Fitting an Antibody to a Bacteroidota Amidase Domain

How do you grip a surface where lysines and an arginine lie among greasy side chains and exposed backbone? Charged and polar groups need partners to replace the water they lose, while hydrocarbon needs a matching shape. That is the problem posed by our target, an N-acetylmuramoyl-L-alanine amidase domain-containing protein from Bacteroidota.

The target: MKRHIKYIIVHSTATFDPKVSQFYGDFHYVVERSGEIKRIHPESSIVKNVPEADNEAIHIAYAGGRNKSGNLGDTRTPVQEESLFNKIIALSVKYPSARIMGHEEFDAASGCPGFSVKEWLKGYEPGIAVA

The starting antibody Fv: VH: QVQLVQSGAEVKKPGASVKVSCKASGYTFTDHFMNWVRQAPGQGLEWMGDILPRVGSTQYDKKFQGRVTMTRDTSISTAYMELSRLRSDDTAVYYCARVYYGEDTAASMDVWGQGTTVTVSS VL: DIQMTQSPSFLSASVGDRVTITCRASQGFGNRLAWYQQKPEKAPKRLIYALDKLASGVPSRFSGSGSGTEFTLTISSLQPEDFATYYCQQNILNIFTFGQGTKLEIK

Predicted complex (target, then binder):
Amino acid sequence: MKRHIKYIIVHSTATFDPKVSQFYGDFHYVVERSGEIKRIHPESSIVKNVPEADNEAIHIAYAGGRNKSGNLGDTRTPVQEESLFNKIIALSVKYPSARIMGHEEFDAASGCPGFSVKEWLKGYEPGIAVA
Amino acid sequence: QVQLVQSGAEVKKPGASVKVSCKASGYTFTDHFMNWVRQAPGQGLEWMGDILPRVGSTQYDKKFQGRVTMTRDTSISTAYMELSRLRSDDTAVYYCARVYYGEDTAASMDVWGQGTTVTVSS
Amino acid sequence: DIQMTQSPSFLSASVGDRVTITCRASQGFGNRLAWYQQKPEKAPKRLIYALDKLASGVPSRFSGSGSGTEFTLTISSLQPEDFATYYCQQNILNIFTFGQGTKLEIK
């Protein structure tokens, strides 16, 4: 039975240490610091992360989100940013009704993903989204 | 039966603010994004931004960022758009529009309010 | 930013004519295109969504097509009630962008 996807929710893993794959269970996808995309759960599965949206969401994270001092922030590498954007575009093509949102838009106290997804998407450059 | 009914026309002076309401009926208000679109006299449609009523999350077009605030009251199924520091070129008809969510189809604006004329003059 | 350009800006046609309105986007996701009709002093009305799907209650003489960055609205046999302004619209990355409009006039 196919789920209706209303949201593509962008997260960080809220980690500093790149050896933290054990924290990946809350996401369908994780973009590693190398830019490699790990598929954690099938898109048909409900992943519990944002209770008010989980039934209708795909969760994607980048590995990171904390600096050396433990403070939340945007710690994406350039290749993570590219891979994350390209994967979000692919998901958006597959789920044309889905709204792309950051975790903080559902829970402002989360500080996740450490940058404004809204502002990031406004910086969309011509020619990046080929589908 | 899906209806969006907006508040009445407004006349404002430059520098003032205006708050337009949009009351929804005939559907589950929290399930659909609400959009605001304006149209200056003789001009085309201009998207201003939207709100997800379930959580109150908003997105604004760059042109209105810093001057527009979109809110809602889910207890009365009503969305609001407030535009501050009005200028004469903000004179327009302001529409609310519901986003249609079809399974496996792109979002679009299937139901529109009747429009609210806002006139900004000295 | 995504830009949407419609052509022509004005179109004069007779009842019974086949009419085509073109929309060109600077970036295109074809499955995200919608068309709206607006009559004077009225709110817009959705005609076509998801590129080629007809909205409820819209006559079959309306159709949408296109690919890449170029899209068309076609009216196969123009009727008196079809004289209006037409807008294309894309929804890309949560942003809705309208074309500038095409005014279809009777002659």

Every structure and every shift in binding here is computed, not measured. Antibody residues carry H: or L: for the heavy or light chain, numbered sequentially along each; target residues have no prefix. Each design is made from the best so far, the parent.

We begin with H:L52T/L:L93W. H:Leu52, in CDR-H2, rests against Tyr7 and Met101, and L:Leu93, in CDR-L3, against Phe85 and Ile89. If built, would this design beat the parent?

Prediction: Probably not; it falls far short. No reliable bound structure emerges, so contacts cannot tell us which swap is responsible.

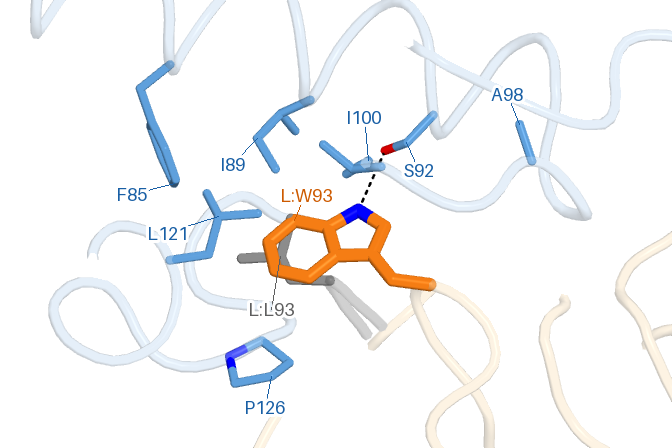
L:L93W near Phe85, Ile89 and Pro126, with the old side chain gray, the new one orange and target residues blue. In every panel, a dashed line is a polar contact in that particular model; the text follows the consensus of the predictions, so the two can differ.

In CDR-H3, H:Asp104 forms a salt bridge with Lys2, while L:Leu93 has its hydrophobic partners Phe85 and Ile89. What's the binding verdict on H:D104T/L:L93G?

Prediction: Unfavorable, with much weaker binding. Again the antibody cannot be placed with confidence. Giving up a charge and a greasy side chain together may cost too much.

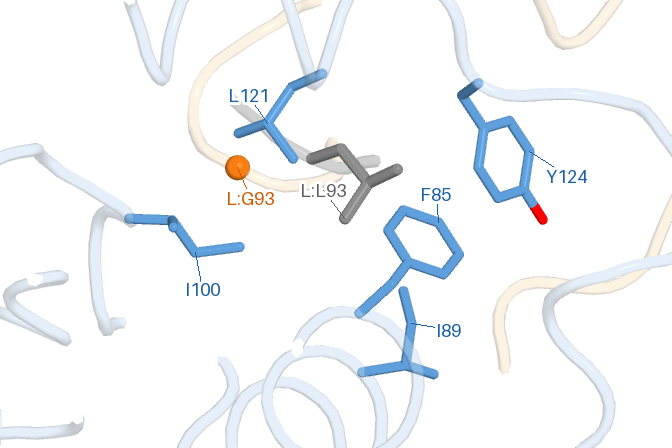
L:L93G near Phe85 and Ile89, with the variant laid onto the parent's pose.

H:Phe33, in CDR-H1, lies against Arg99, and H:Glu103, in CDR-H3, against His4. True or false: H:F33W/H:E103P is expected to bind less tightly than the parent.

Prediction: False; it binds more tightly and becomes the parent. H:Trp33 reaches Met101 as well as Arg99, H:Pro103 keeps the His4 contact, and H:Arg54 no longer sits near the like-charged Lys6. A broader ring, a stiffer loop and less repulsion could each contribute.

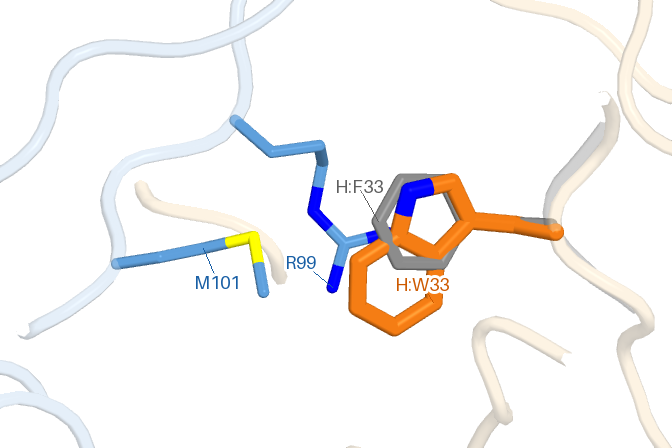
H:F33W beside Arg99 and Met101.

L:Arg32, in CDR-L1, hydrogen-bonds to the Ser92 side chain and the backbones of Ser92 and Pro96, and leans on that proline. Would L:R32H outdo the parent?

Prediction: Probably not; it falls short. Histidine keeps only the packing against Pro96, presumably being too short to reach arginine's polar partners.

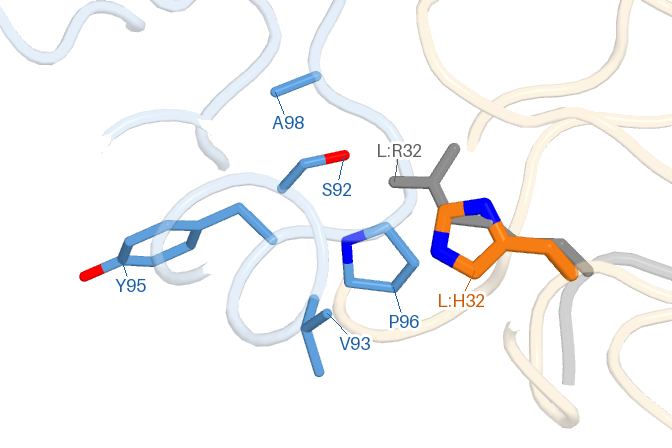
L:R32H with Ser92, Tyr95 and Pro96.

H:Tyr101, in CDR-H3, touches Lys6 and Ser97, whereas L:Asn91, in CDR-L3, has no lasting target contact. What's the verdict on H:Y101D/L:N91H?

Prediction: Favorable, with stronger binding, so both swaps carry forward. H:Asp101 forms a salt bridge with Lys6, and its backbone hydrogen-bonds to His4 and Ser97. L:His91 settles against Arg99, which L:Asn94 releases. An acid plausibly suits this lysine-rich patch, though neither swap can claim the gain alone.

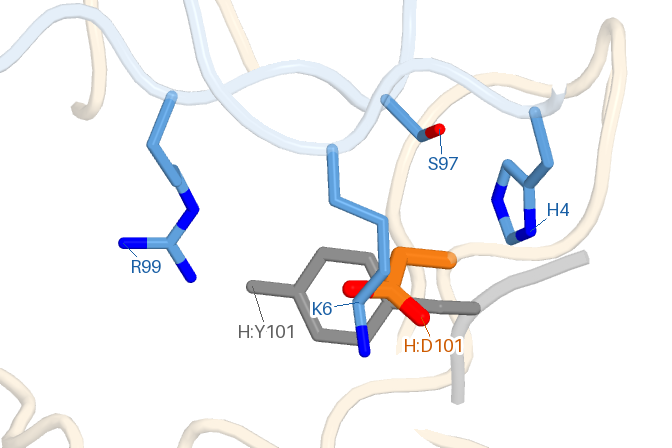
H:Y101D among His4, Lys6, Ser97 and Arg99.

L:Asn94, in CDR-L3, nestles against Ile100 and hydrogen-bonds to its backbone. True or false: L:N94E loosens the modelled grip.

Prediction: True, and by a wide margin. Yet the glutamate keeps those contacts and adds a salt bridge with Arg99. Elsewhere, H:Asp104 loses Lys2, CDR-H3 loses backbone bonds to Ser97, and H:Arg54 approaches Lys6 again. The new ion pair may come at the price of unsettling the heavy chain.

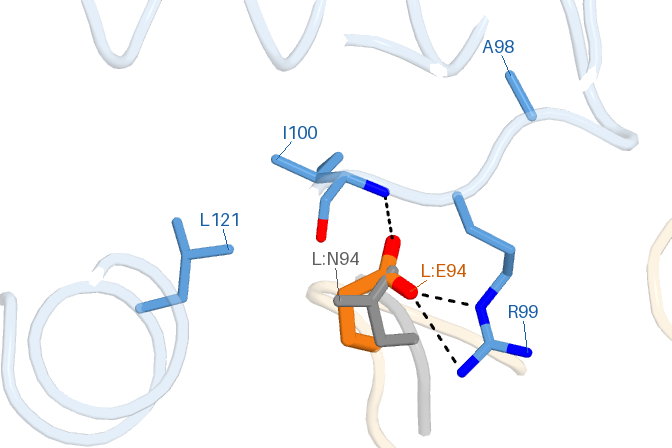
L:N94E beside Arg99 and Ile100.

H:Trp33 covers Arg99 and Met101, and H:Asp104 pairs with Lys2. Suppose we built H:W33F/H:D104N: would it beat the parent?

Prediction: Probably not; it binds more weakly. H:Phe33 touches Tyr7 and Arg99 but misses Met101, H:Asn104 only grazes Lys2, and L:His91 leaves Arg99. The smaller ring, the missing charge or both could be responsible.

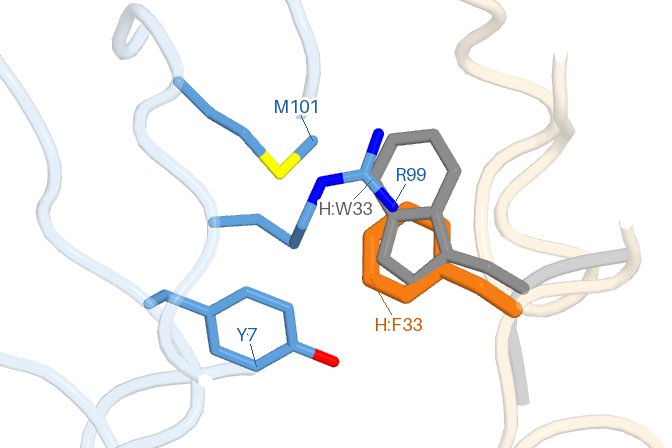
H:W33F with Tyr7, Arg99 and Met101.

The backbone of H:Asp31, in CDR-H1, hydrogen-bonds to Lys6, and L:Leu93 sits against Ile89. What's the verdict on H:D31R/L:L93F?

Prediction: Unfavorable, with weaker binding. H:Arg31 keeps the backbone bond and pairs with Glu56, but brings positive charge close to Lys6. L:Phe93 touches Ile89 and Pro126, while L:His91 loses Arg99. Repulsion or an awkward ring may outweigh the added contacts.

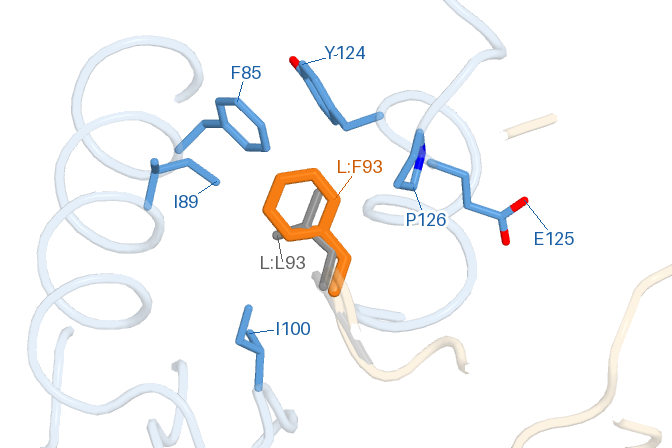
L:L93F near Phe85, Ile89 and Pro126.

In CDR-H2, H:Ser57 hydrogen-bonds to Glu105, and the backbone of H:Thr58 to Lys118. True or false: H:S57N/H:T58S is computed to bind less tightly than the parent.

Prediction: True, far less tightly. H:Asn57 bonds to Glu105 and Lys118 and touches Met101, H:Ser58 keeps the backbone bond, and CDR-H3 rearranges its bonds to Ser97. These contacts do not explain so large a drop.

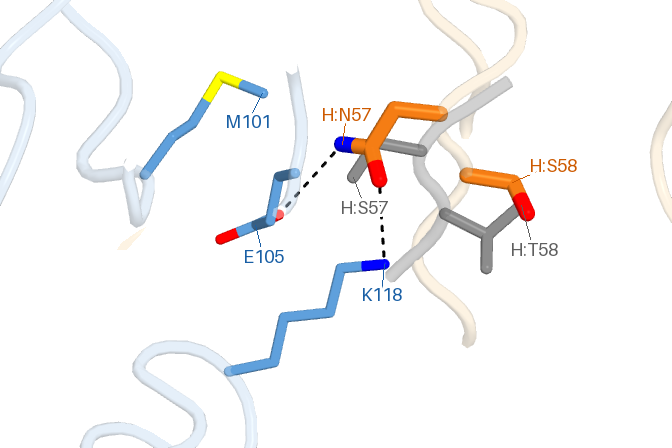
H:S57N/H:T58S with Met101, Glu105 and Lys118.

H:Leu52 now touches Tyr7, and L:Asn94 holds Ile100 by packing and a hydrogen bond. Would H:L52F/L:N94E improve on the parent?

Prediction: Probably not; it falls far behind. There is no trustworthy complex to inspect. L:N94E is already very costly alone, so we learn little about the phenylalanine.

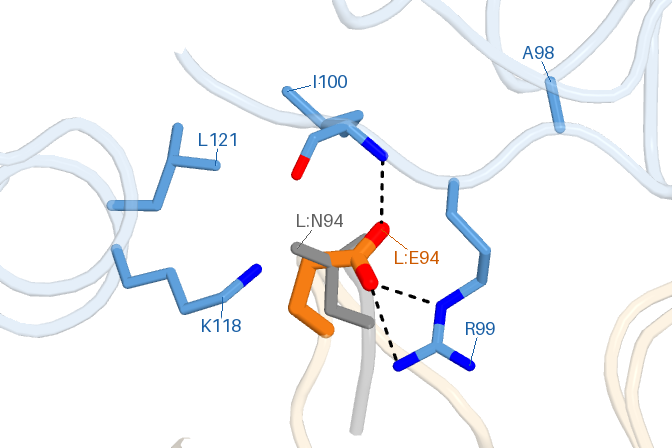
L:N94E near Arg99, Ile100 and Lys118.

Return to H:Ser57 and H:Thr58, bonded to Glu105 and Lys118 respectively. What's the verdict on H:S57N/H:T58D?

Prediction: Unfavorable; binding weakens. H:Asn57 bonds to Glu105 and touches Met101, while H:Asp58 adds a salt bridge with Lys118. That bridge may explain why the loss is milder than with H:Ser58. The shared asparagine is a suspect, but is untested alone.

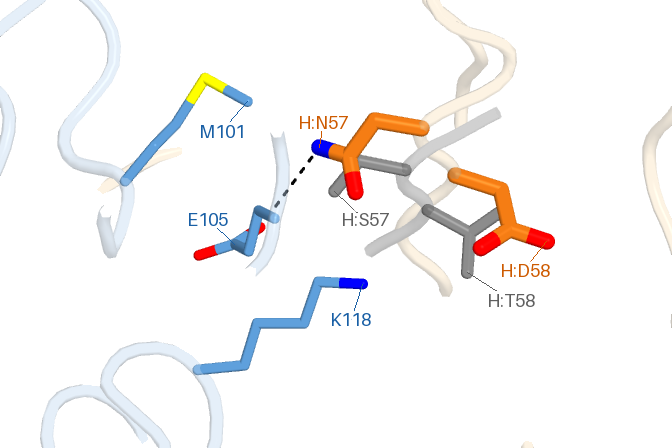
H:S57N/H:T58D with Met101, Glu105 and Lys118.

H:Ala106, in CDR-H3, just brushes Pro96 and Ser97. True or false: H:A106L weakens predicted binding.

Prediction: True. Leucine presses against Pro96, but the salt bridges from H:Asp101 to Lys6 and from H:Asp104 to Lys2 disappear. The extra bulk probably nudges the loop out of position.

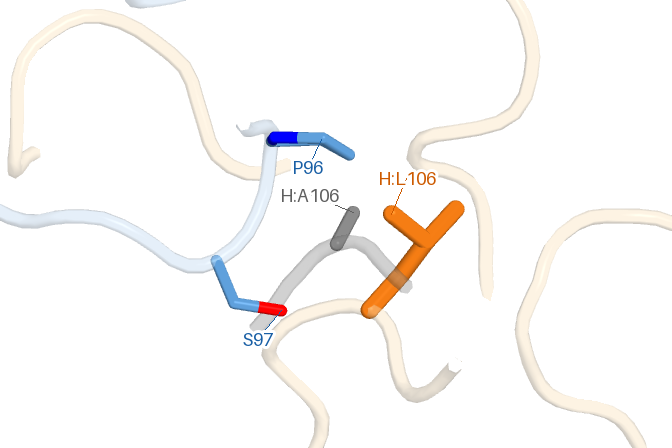
H:A106L beside Pro96 and Ser97.

Take the same alanine, with its faint contact to Pro96 and Ser97. If built, would H:A106G beat the parent?

Prediction: Most likely, yes, and it becomes the parent. The H:Gly106 backbone hydrogen-bonds to Ser97 and L:Leu93 gains Ile128, although some other bonds to Pro96 and Ser97 lapse. With no side chain and more backbone freedom, glycine may let the loop sit more comfortably.

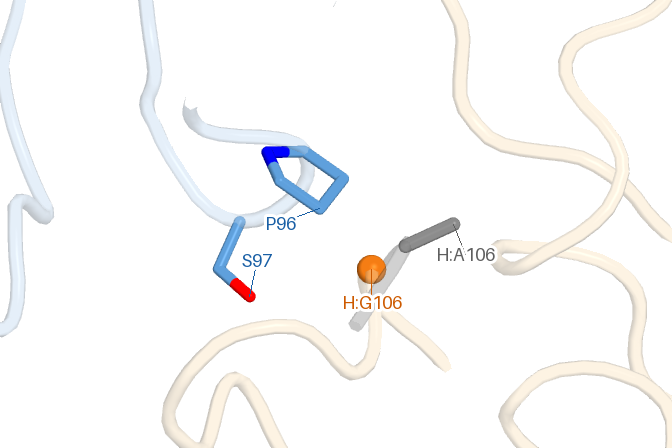
H:A106G beside Pro96 and Ser97.

H:Gly106 now meets Ser97 through its backbone. What's the verdict on H:G106N?

Prediction: Unfavorable, with much weaker binding. Asparagine retains that bond and touches Pro96, but H:Gly102 loses Ser97 and the framework's H:Lys62 loses Lys122. As with leucine, making room for a side chain seems to disturb other contacts.

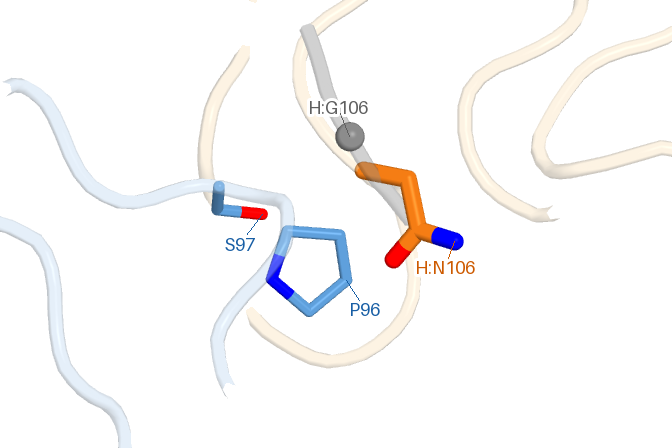
H:G106N beside Pro96 and Ser97.

Both H:Thr105 and H:Gly106 use their backbones to bond to Ser97. True or false: H:T105Y/H:G106H is expected to hold less tightly than the parent.

Prediction: True, much less tightly. Both rings merely skim the target, and those bonds vanish. H:Gly102 also loses Ser97, while Lys6 loses its hydrogen bond to H:Asp31 and its salt bridge to H:Asp101. Bulk probably lifts the loop away, though the blame cannot be divided.

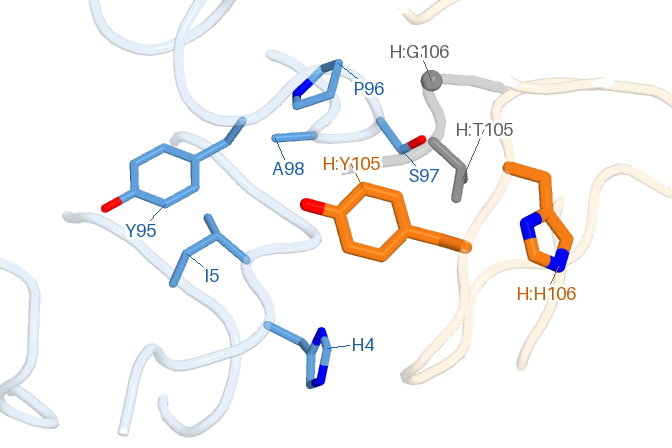
H:T105Y/H:G106H near Tyr95, Pro96 and Ser97, with the parent laid onto the new pose.

The best design overall is therefore H:F33W/H:Y101D/H:E103P/H:A106G/L:N91H, predicted to bind far better than the start, through a confidently modelled interface.

Its sequence: VH: QVQLVQSGAEVKKPGASVKVSCKASGYTFTDHWMNWVRQAPGQGLEWMGDILPRVGSTQYDKKFQGRVTMTRDTSISTAYMELSRLRSDDTAVYYCARVYDGPDTGASMDVWGQGTTVTVSS VL: DIQMTQSPSFLSASVGDRVTITCRASQGFGNRLAWYQQKPEKAPKRLIYALDKLASGVPSRFSGSGSGTEFTLTISSLQPEDFATYYCQQHILNIFTFGQGTKLEIK

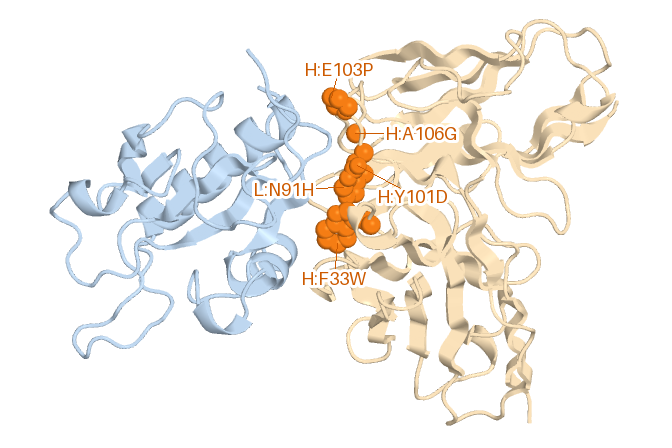
The whole final complex, target pale blue and antibody pale orange, with side chains that differ from the start as orange spheres.

So what does this target want? The predictions favor a CDR-H3 that offers acids to lysines, H:Asp101 to Lys6 and H:Asp104 to Lys2, with H:Pro103 against His4 and the backbones of H:Gly102, H:Thr105 and H:Gly106 bonded to Ser97. Glycine at H:106 is the only gain traced to a single swap.

Around Arg99, they favor the rings of H:Trp33 and L:His91, each introduced alongside another swap, together with the original salt bridge from H:Asp50. They also favor keeping the long polar reach of L:Arg32 toward Ser92 and the neutral amide of L:Asn94 at Ile100. On the evidence of paired swaps only, they prefer leucines at H:52 and L:93 for the hydrophobic patches, and H:Ser57 and H:Thr58 beside Glu105 and Lys118.

The predictions argue against bulk at H:106, glutamate at L:94, histidine at L:32 and, more tentatively, positive charge near Lys6. Judge each swap across the whole interface, because a new local contact here often comes with losses elsewhere.